The surface that this binder covers is a mostly helical face of the target. Small alanines and a leucine lie among several acidic side chains, with a tryptophan and a strand phenylalanine at one edge. It belongs to a DUF3293 domain-containing protein from Allorhodopirellula solitaria, and the binder is a nanobody. The effects described here come from a structure prediction model, as do the structures, and may not hold for real binding.

Target sequence: MDLTPKSLWRTYGESLIVDERMERVYAGPHADDLPFRAPCFVITAWNPMSEPTGEADNLARNEELWNRLQDQTDQIRAVVGQSPCGDWKEDSFLVAGLAEQEVLQMATDYQQRAIFRLDDESKFVIDPQGNVRDHGARCQ

Starting nanobody: QVQLVESGGGLVQAGGSLRLSCAASGFTSEPLVPAWYRQAPGKEREWVAAITVLLDTTKYADSVKGRFTISRDNAKNTVYLQMNSLKPEDTAVYYCYVYQGRAYWGQGTQVTVSA

Here is the predicted structure of the unmutated complex.
Amino acid sequence: MDLTPKSLWRTYGESLIVDERMERVYAGPHADDLPFRAPCFVITAWNPMSEPTGEADNLARNEELWNRLQDQTDQIRAVVGQSPCGDWKEDSFLVAGLAEQEVLQMATDYQQRAIFRLDDESKFVIDPQGNVRDHGARCQ
Amino acid sequence: QVQLVESGGGLVQAGGSLRLSCAASGFTSEPLVPAWYRQAPGKEREWVAAITVLLDTTKYADSVKGRFTISRDNAKNTVYLQMNSLKPEDTAVYYCYVYQGRAYWGQGTQVTVSA
Repeated sequence: MDLTPKSLWRTYGESLIVDERMERVYAGPHADDLPFRAPCFVITAWNPMSEPTGEADNLARNEELWNRLQDQTDQIRAVVGQSPCGDWKEDSFLVAGLAEQEVLQMATDYQQRAIFRLDDESKFVIDPQGNVRDHGARCQ
Repeated sequence: QVQLVESGGGLVQAGGSLRLSCAASGFTSEPLVPAWYRQAPGKEREWVAAITVLLDTTKYADSVKGRFTISRDNAKNTVYLQMNSLKPEDTAVYYCYVYQGRAYWGQGTQVTVSA
């Protein structure tokens, strides 16, 4: 039984970041090099407030987010944030060339509880207010 | 005025195929996320498949993967659902769905798969 108030943030911290098209992993065991110069961010519009949401609604939210990101940077990859066993998955975007505050504002706009920041060595779980809620090695 | 018109439903034997069409009109901009839902008698409406316009991503419910294919013809503003290897549990009213700022629904088309 997990008795700590941090189990949600730790769950996000243990997630993998998978690029299915390129067959690469950007966070997780045996993680590959980042596809862009650090820092990279992972953001999604999937499941606002971490509540299950219909698949087509999630796709629509991500289509809008994709359109918005494309206007601001060409350093973007479609990725999947998932649990290590794959029982939880959210279609997401890995982006670079944006300031962290710009990414946090988008996360707020899409009712997300967190974004990830990735550098060469580390992965951070950051809430929309900019607080680091968990961190660890990117290759774990 | 936004309109979605489904067609292609009918009665088919198990193992057979049907192709559903959804003609969409009255939409003024992109992005657009066409999808199919279905509702069997006494059950909740469930998502079946979706295709995105900008990312060009297709997604399927686990129960239909490998048997159903969603596609679109932008010139005709039409979305298709090719349903192969149909099973009696696929029997339902199939609804065309489009998201553009909000959800829009068609009237539905009946698909009946007999044993």

Residues are numbered sequentially along each chain. In the starting design, the nanobody's CDR2 does much of the work. The backbones of its Val53, Leu54 and Leu55 hydrogen-bond to the target's Glu63, and its Lys59 forms a salt bridge with the target's Asp91. Val33 in CDR1 rests on the target's Leu59, Ala60 and Glu63, while Tyr97 and Tyr99 in CDR3 reach Ala56, Asp57 and Ala60. This design is the first template.

## V33W with L54R

The first variant carries one mutation in CDR1 and one in CDR2. In the template, the binder's Val33 sits against the target's Leu59, Ala60 and Glu63, and its Leu54 covers Glu63 and Asn67 while its backbone hydrogen-bonds to Glu63. The variant is far less likely to bind, by the model, and the template stands. The binder is not placed with confidence, so no new contacts can be read. Tryptophan is much larger than valine and may not fit in the same space.

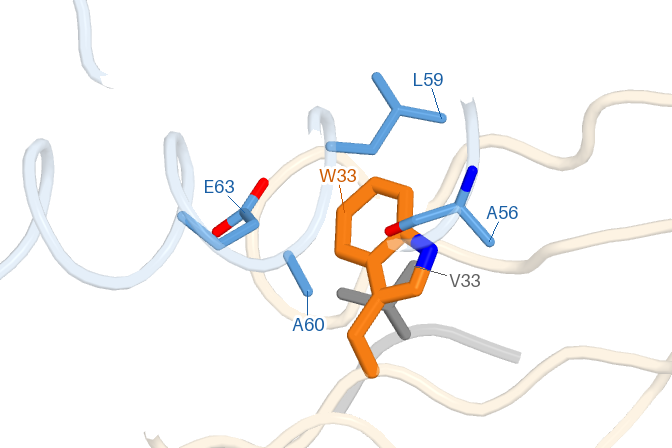
Close-up of V33W, with the old side chain in gray, the new one in orange and the target's Ala56, Leu59, Ala60 and Glu63 in blue. Here and below, any dashes link polar atoms that lie close in one sampled model; the description keeps to bonds found in a majority of the models.

## L54P with L55M

Both mutations fall in CDR2. The binder's Leu54 and Leu55 each hydrogen-bond to the target's Glu63 through the backbone; Leu54 also covers Glu63 and Asn67, and Leu55 covers Trp66 and Phe93. The pair is predicted to diminish binding severely, and the template is kept. Again the model offers no reliable placement. Proline restricts the backbone, which may disturb a loop that binds partly through its backbone.

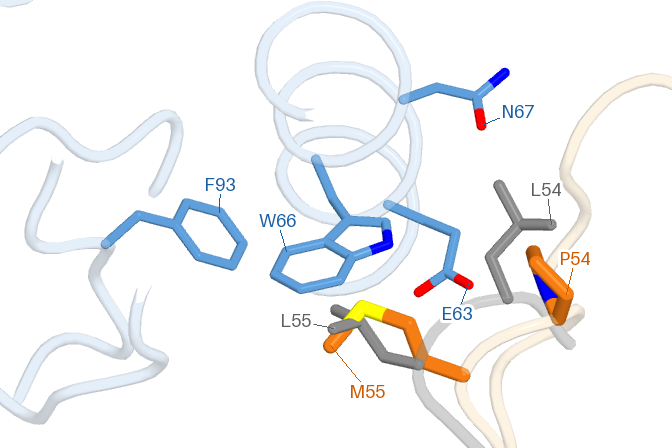
Close-up of L54P and L55M beside the target's Glu63, Trp66, Asn67 and Phe93.

## T52K with Y99G

Here CDR2 and CDR3 change together. The binder's Thr52 touches the target's Leu59 and Glu63, and its Tyr99 lies on Ala60. The variant is a much poorer predicted binder, so neither mutation is carried forward. Its pose is too uncertain to show what replaces the old contacts. One likely factor is that glycine has no side chain with which to cover Ala60.

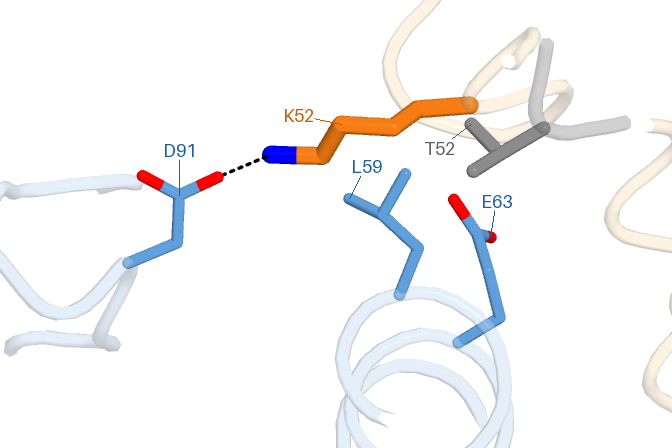
Close-up of T52K, with the target's Leu59, Glu63 and Asp91.

## P34M with D56G

Pro34 in CDR1 and Asp56 in CDR2 of the binder have no steady contact with the target. Predicted affinity increases clearly when both are mutated, and the variant becomes the new template. Met34 and Gly56 do not touch the target either. The gains appear elsewhere: the binder's Leu32 now rests on the target's Glu64, and its Tyr99 hydrogen-bonds to the same residue. The direct contacts do not explain the improvement, though losing a negative charge opposite an acidic surface may help.

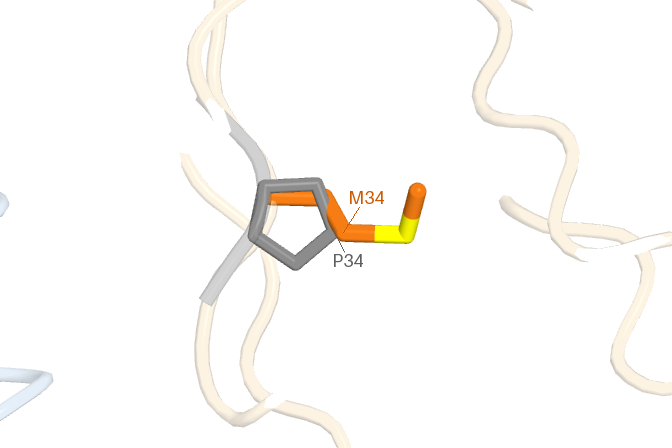
Close-up of P34M, where no target residue is close enough to be drawn.

## L54K with L55F

In the new template, the binder's Leu54 covers the target's Glu63, Trp66 and Asn67, and Leu55 covers Glu63, Trp66 and Phe93. Both backbones still hydrogen-bond to Glu63. With lysine and phenylalanine in their place, the variant is predicted to bind far worse, and the template is unchanged. Lys54 keeps only a hydrogen bond to Asn67, and Phe55 only its contact with Trp66. The binder's Thr52 also loses a hydrogen bond to Glu63. The loss of this shared anchoring probably outweighs the added charge and aromatic surface.

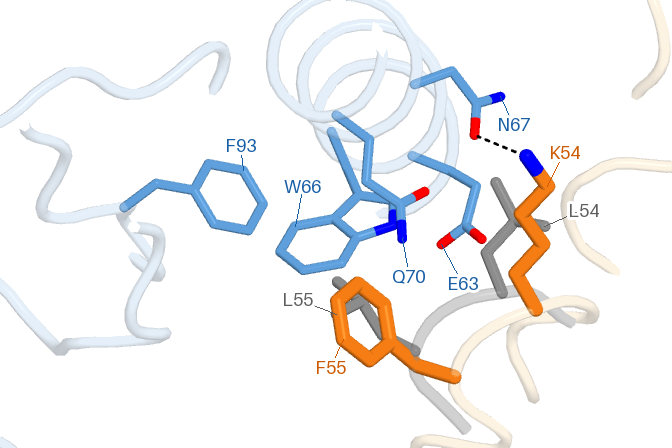
Close-up of L54K and L55F, with the target's Glu63, Trp66, Asn67, Gln70 and Phe93.

## L54S with L55K

The same two CDR2 leucines, with the same contacts, are now replaced by serine and lysine. By the model, this variant is far less likely to bind, and it is set aside. Ser54 only grazes the target's Glu63, and Lys55 has slight contact with Glu63 and Trp66. The binder's Thr52 loses both its contact with Leu59 and its hydrogen bond to Glu63. Serine is smaller and more polar than leucine, which may leave the surface poorly covered; Lys55, despite its positive charge, does not compensate.

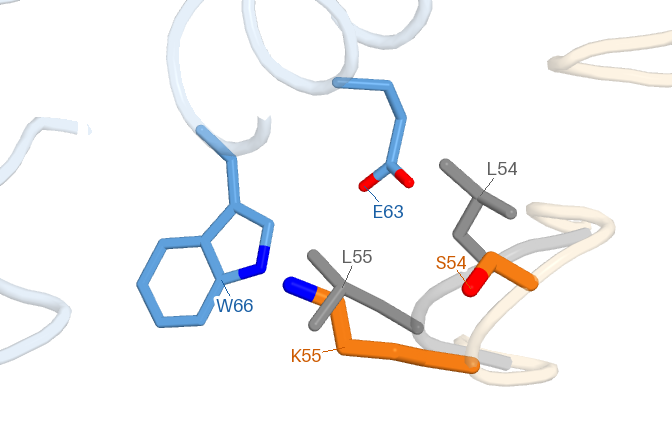
Close-up of L54S and L55K near the target's Glu63 and Trp66, with the old binder laid onto the new pose.

## V33P with K59L

The binder's Val33 rests on the target's Leu59 and Ala60. Its Lys59, at the far end of CDR2, touches Leu59 and pairs with Asp91. Mutating both makes a much poorer predicted binder, and the template remains. No trustworthy pose is available for the new side chains. Leucine is uncharged and cannot form the salt bridge with Asp91, a plausible part of the loss, although V33P may matter as much.

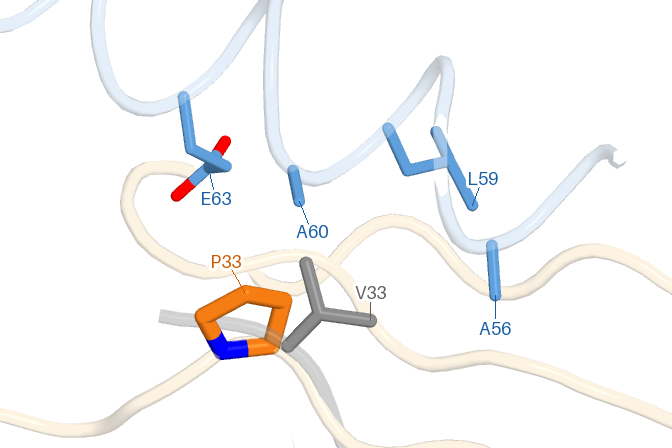
Close-up of V33P by the target's Ala56, Leu59, Ala60 and Glu63, with the variant laid onto the earlier design's pose.

## L55R with Y99N

In the template, the binder's Leu55 covers the target's Glu63, Trp66 and Phe93, and its Tyr99 covers Ala60 and hydrogen-bonds to Glu64. The double mutation is predicted to boost binding clearly, and both changes pass into the new template. Arg55 keeps every contact of the leucine, including the backbone hydrogen bond, and adds a salt bridge with Glu63. Asn99 stays on Ala60 but gives up the bond to Glu64, while the binder's Leu32 gains contact with Ala60. Arginine's positive charge opposite Glu63 is the likeliest benefit, though the two mutations are not separated.

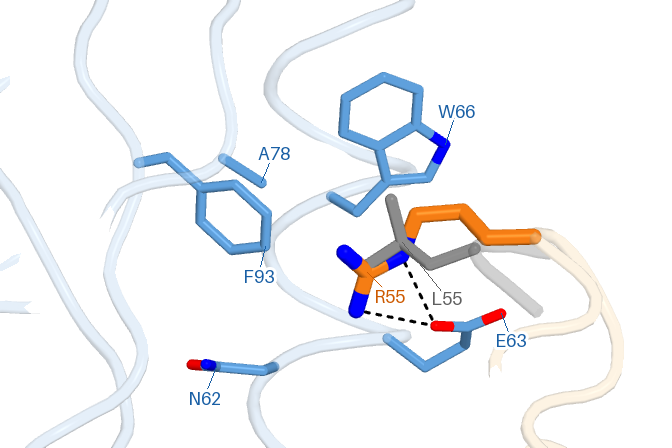
Close-up of L55R, with the target's Asn62, Glu63, Trp66, Ala78 and Phe93.

## L32W with V53T

The binder's Leu32, in CDR1, covers the target's Ala60, Glu63 and Glu64, while Val53, in CDR2, has only marginal contact with Glu63. With tryptophan and threonine there, the variant is a better predicted binder by a clear margin and becomes the template. Trp32 keeps the leucine's contacts and extends to Asn67. Thr53 touches Glu63 as lightly as before, and the binder's Asn99 gains a hydrogen bond to Asp57. The larger aromatic surface at position 32 may account for some of the gain.

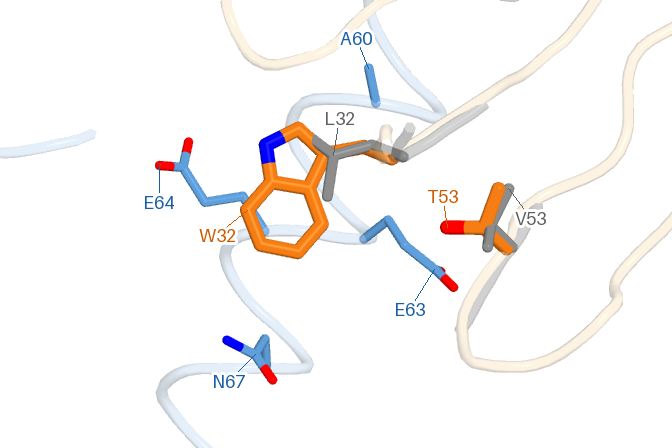
Close-up of L32W and V53T, with the target's Ala60, Glu63, Glu64 and Asn67.

## V33T with T53N

The binder's Val33 still lies on the target's Leu59 and Ala60, and the recently introduced Thr53 barely meets Glu63. Replacing them with threonine and asparagine sharply decreases predicted affinity, so the template keeps Val33 and Thr53. The model does not settle on a dependable pose. Threonine is close to valine in size but more polar, which may suit the contact with Leu59 and Ala60 less well.

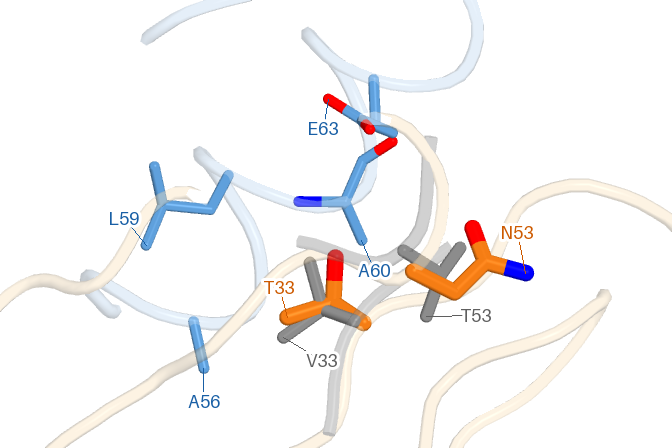
Close-up of V33T and T53N near the target's Ala56, Leu59, Ala60 and Glu63, with the variant laid onto the earlier design's pose.

## R55H with N99T

This variant alters two residues that arrived together. The binder's Arg55 covers the target's Glu63, Trp66 and Phe93 and pairs with Glu63; its Asn99 covers Ala60 and hydrogen-bonds to Asp57. The variant is predicted to bind far worse, and Arg55 and Asn99 are retained. His55 hydrogen-bonds to Glu63 and Trp66 but no longer reaches Phe93, and Thr99 makes only faint contacts. The binder's Trp32 loses Ala60, Glu63 and Glu64, while Pro31 and Val33 gain lesser contacts. Histidine is shorter than arginine and may not span the same surface.

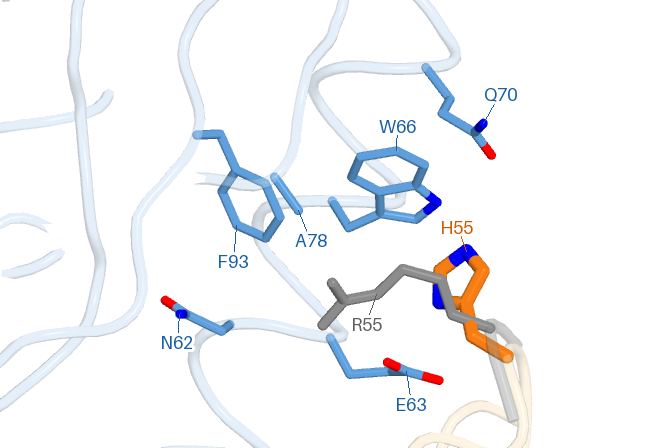
Close-up of R55H, with the target's Asn62, Glu63, Trp66, Gln70, Ala78 and Phe93.

## L54M with Y97P

The binder's Leu54 retains its backbone bond to the target's Glu63 and its cover of Glu63, Trp66 and Asn67. In CDR3, Tyr97 rests on Ala56 and hydrogen-bonds to Asp57. Mutating both leaves a variant far less likely to bind, by the model, and the template is unaltered. The whole pose shifts: Met54 now meets Trp66 and Ala78, and Pro97 has no steady contact. Proline cannot replace tyrosine's hydroxyl or aromatic ring, a probable contributor.

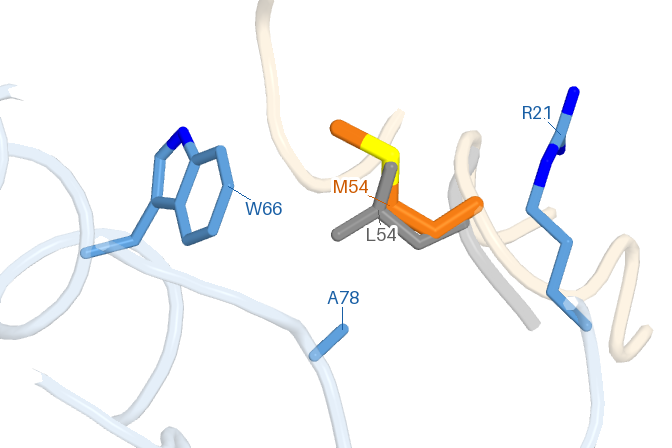
Close-up of L54M near the target's Arg21, Trp66 and Ala78, with the old binder laid onto the new pose.

## L54G with Y97S

The same two binder positions become glycine and serine. This too is a much poorer predicted binder, and the template persists. Gly54 barely meets the target's Glu63, and Ser97 touches nothing steadily. The binder's Trp32 loses Asn67, Tyr37 loses Ala56 and Arg55 no longer covers Glu63; Lys59 gains Glu55. Both replacements are much smaller, which probably leaves the target less well covered.

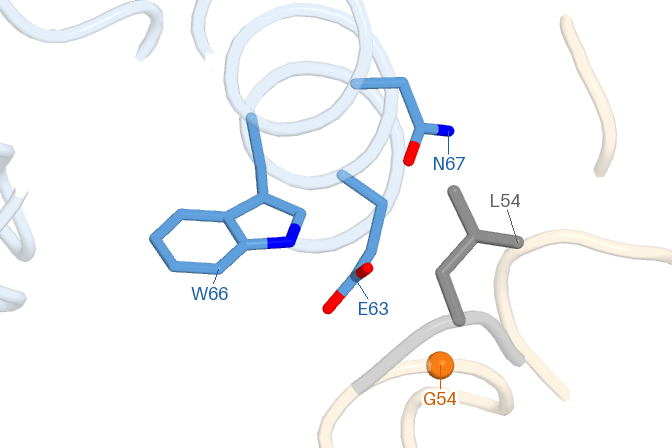
Close-up of L54G, with the target's Glu63, Trp66 and Asn67.

## W32N with R55V

The binder's Trp32 covers the target's Ala60, Glu63, Glu64 and Asn67, and its Arg55 holds Glu63, Trp66 and Phe93. Predicted affinity decreases greatly with both mutated, and neither change is adopted. Asn32 keeps only Ala60. Val55 retains its backbone bond to Glu63 and its contact with Trp66, but the salt bridge is gone. Valine has no charge to offer Glu63, which likely contributes.

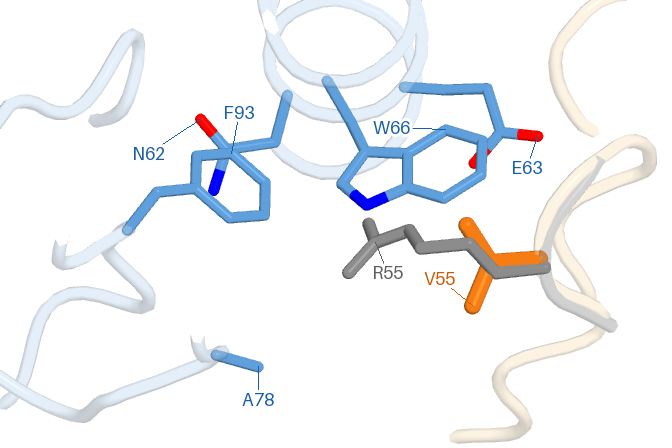
Close-up of R55V, with the target's Asn62, Glu63, Trp66, Ala78 and Phe93.

## W32V with R55V

R55V returns, now with valine at binder position 32, where Trp32 has the contacts just described. The variant is again predicted to diminish binding strongly, leaving the template in place. Val32 holds the target's Ala60 and Glu63 but not Glu64 or Asn67, and Val55 behaves as before. The binder's Val33 and Tyr37 gain contacts with Ala56, without rescuing the prediction. Two smaller side chains probably cover less of the helix, but R55V is still not isolated.

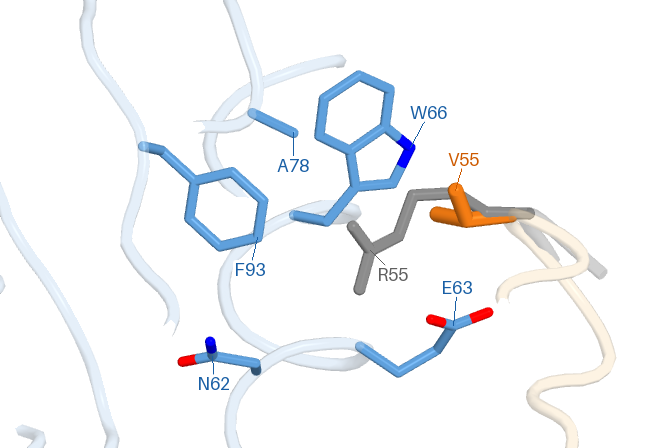
Close-up of R55V in the variant with W32V, with the target's Asn62, Glu63, Trp66, Ala78 and Phe93.

## K59H with Y97A

The binder's Lys59 touches the target's Leu59 and pairs with Asp91; Tyr97 rests on Ala56 and bonds to Asp57. With histidine and alanine, the variant is predicted to bind far worse, and the template holds. The pose changes. His59 meets Trp46, Glu55 and Leu59 and hydrogen-bonds to Glu55, but Ala97 has no steady contact. Alanine lacks the ring and hydroxyl of tyrosine, so the new contacts at position 59 may not make up for what is lost.

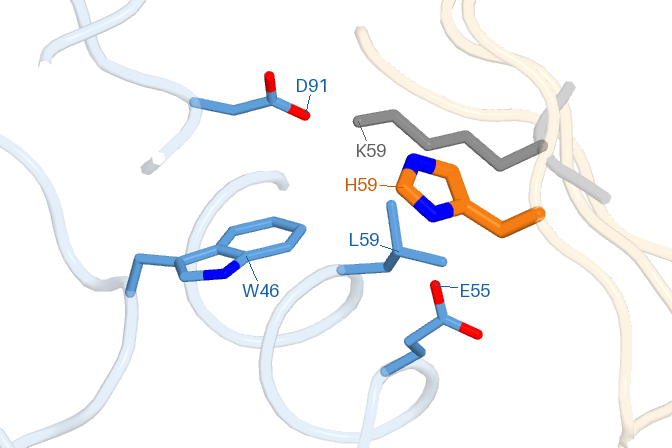
Close-up of K59H, with the target's Trp46, Glu55, Leu59 and Asp91.

## W32Y with Y97V

The binder's Trp32 and Tyr97, with their contacts unchanged, become tyrosine and valine. The variant is less likely to bind, by the model; the drop is plain but not among the largest. The template is not replaced. Tyr32 keeps the target's Ala60, Glu63 and Glu64 and loses only Asn67, whereas Val97 has no steady contact. Valine cannot form tyrosine's hydrogen bond to Asp57, which may explain part of the decline.

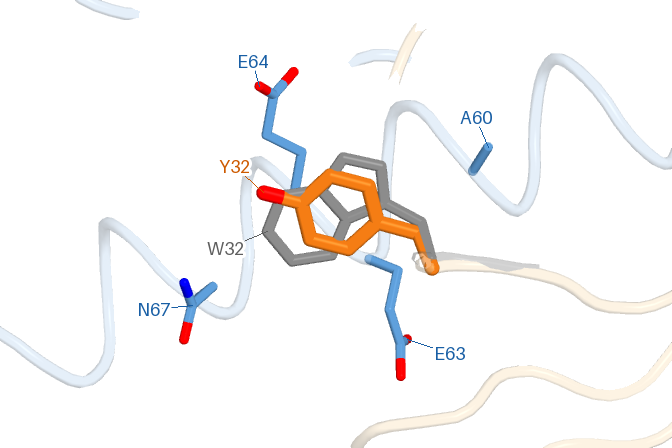
Close-up of W32Y, with the target's Ala60, Glu63, Glu64 and Asn67.

## The final design

The best design is therefore the template formed by L32W with V53T, which also carries P34M, D56G, L55R and Y99N. It is a far better predicted binder than the starting nanobody, and its interface is modelled with confidence.

Final nanobody: QVQLVESGGGLVQAGGSLRLSCAASGFTSEPWVMAWYRQAPGKEREWVAAITTLRGTTKYADSVKGRFTISRDNAKNTVYLQMNSLKPEDTAVYYCYVNQGRAYWGQGTQVTVSA

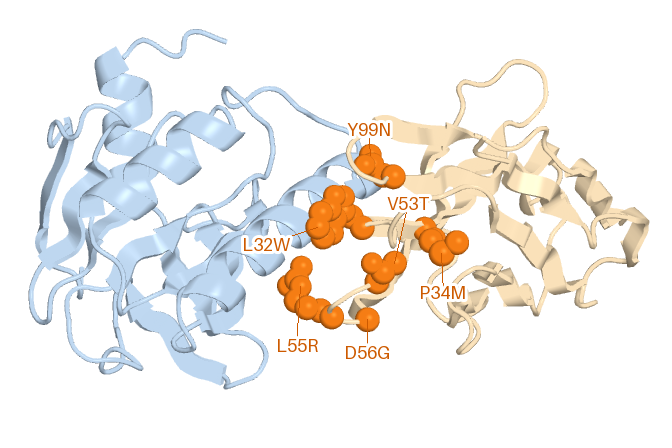
The whole final complex, with the target in pale blue, the binder in pale orange and the side chains that differ from the start as orange spheres.

## What this surface asks of a binder

The predictions favor a CDR2 centered on the target's Glu63. Binder position 54 appears to need leucine: arginine, proline, lysine, serine, methionine and glycine all accompany large losses, though always beside a second mutation. At position 55, arginine joins a positive charge to broad contact with Trp66 and Phe93. Lysine and histidine do not reproduce its success, so charge or hydrogen bonding alone seems insufficient.

Around this center, position 33 favors the compact, nonpolar valine over tryptophan, proline or threonine. Position 32 favors a broad aromatic side chain, with tryptophan in the best design. Lysine at 59 suits Asp91, and tyrosine at 97 serves both Ala56 and Asp57; every variant that replaces either one is predicted to bind worse. Asparagine at 99 is favored alongside Arg55, while glycine and threonine there appear only in weaker predicted binders. Because all these mutations come in pairs, the share owed to each remains uncertain. The safest reading is to preserve the CDR2 anchor and the Tyr97 contacts, and to avoid small or rigid replacements at these positions.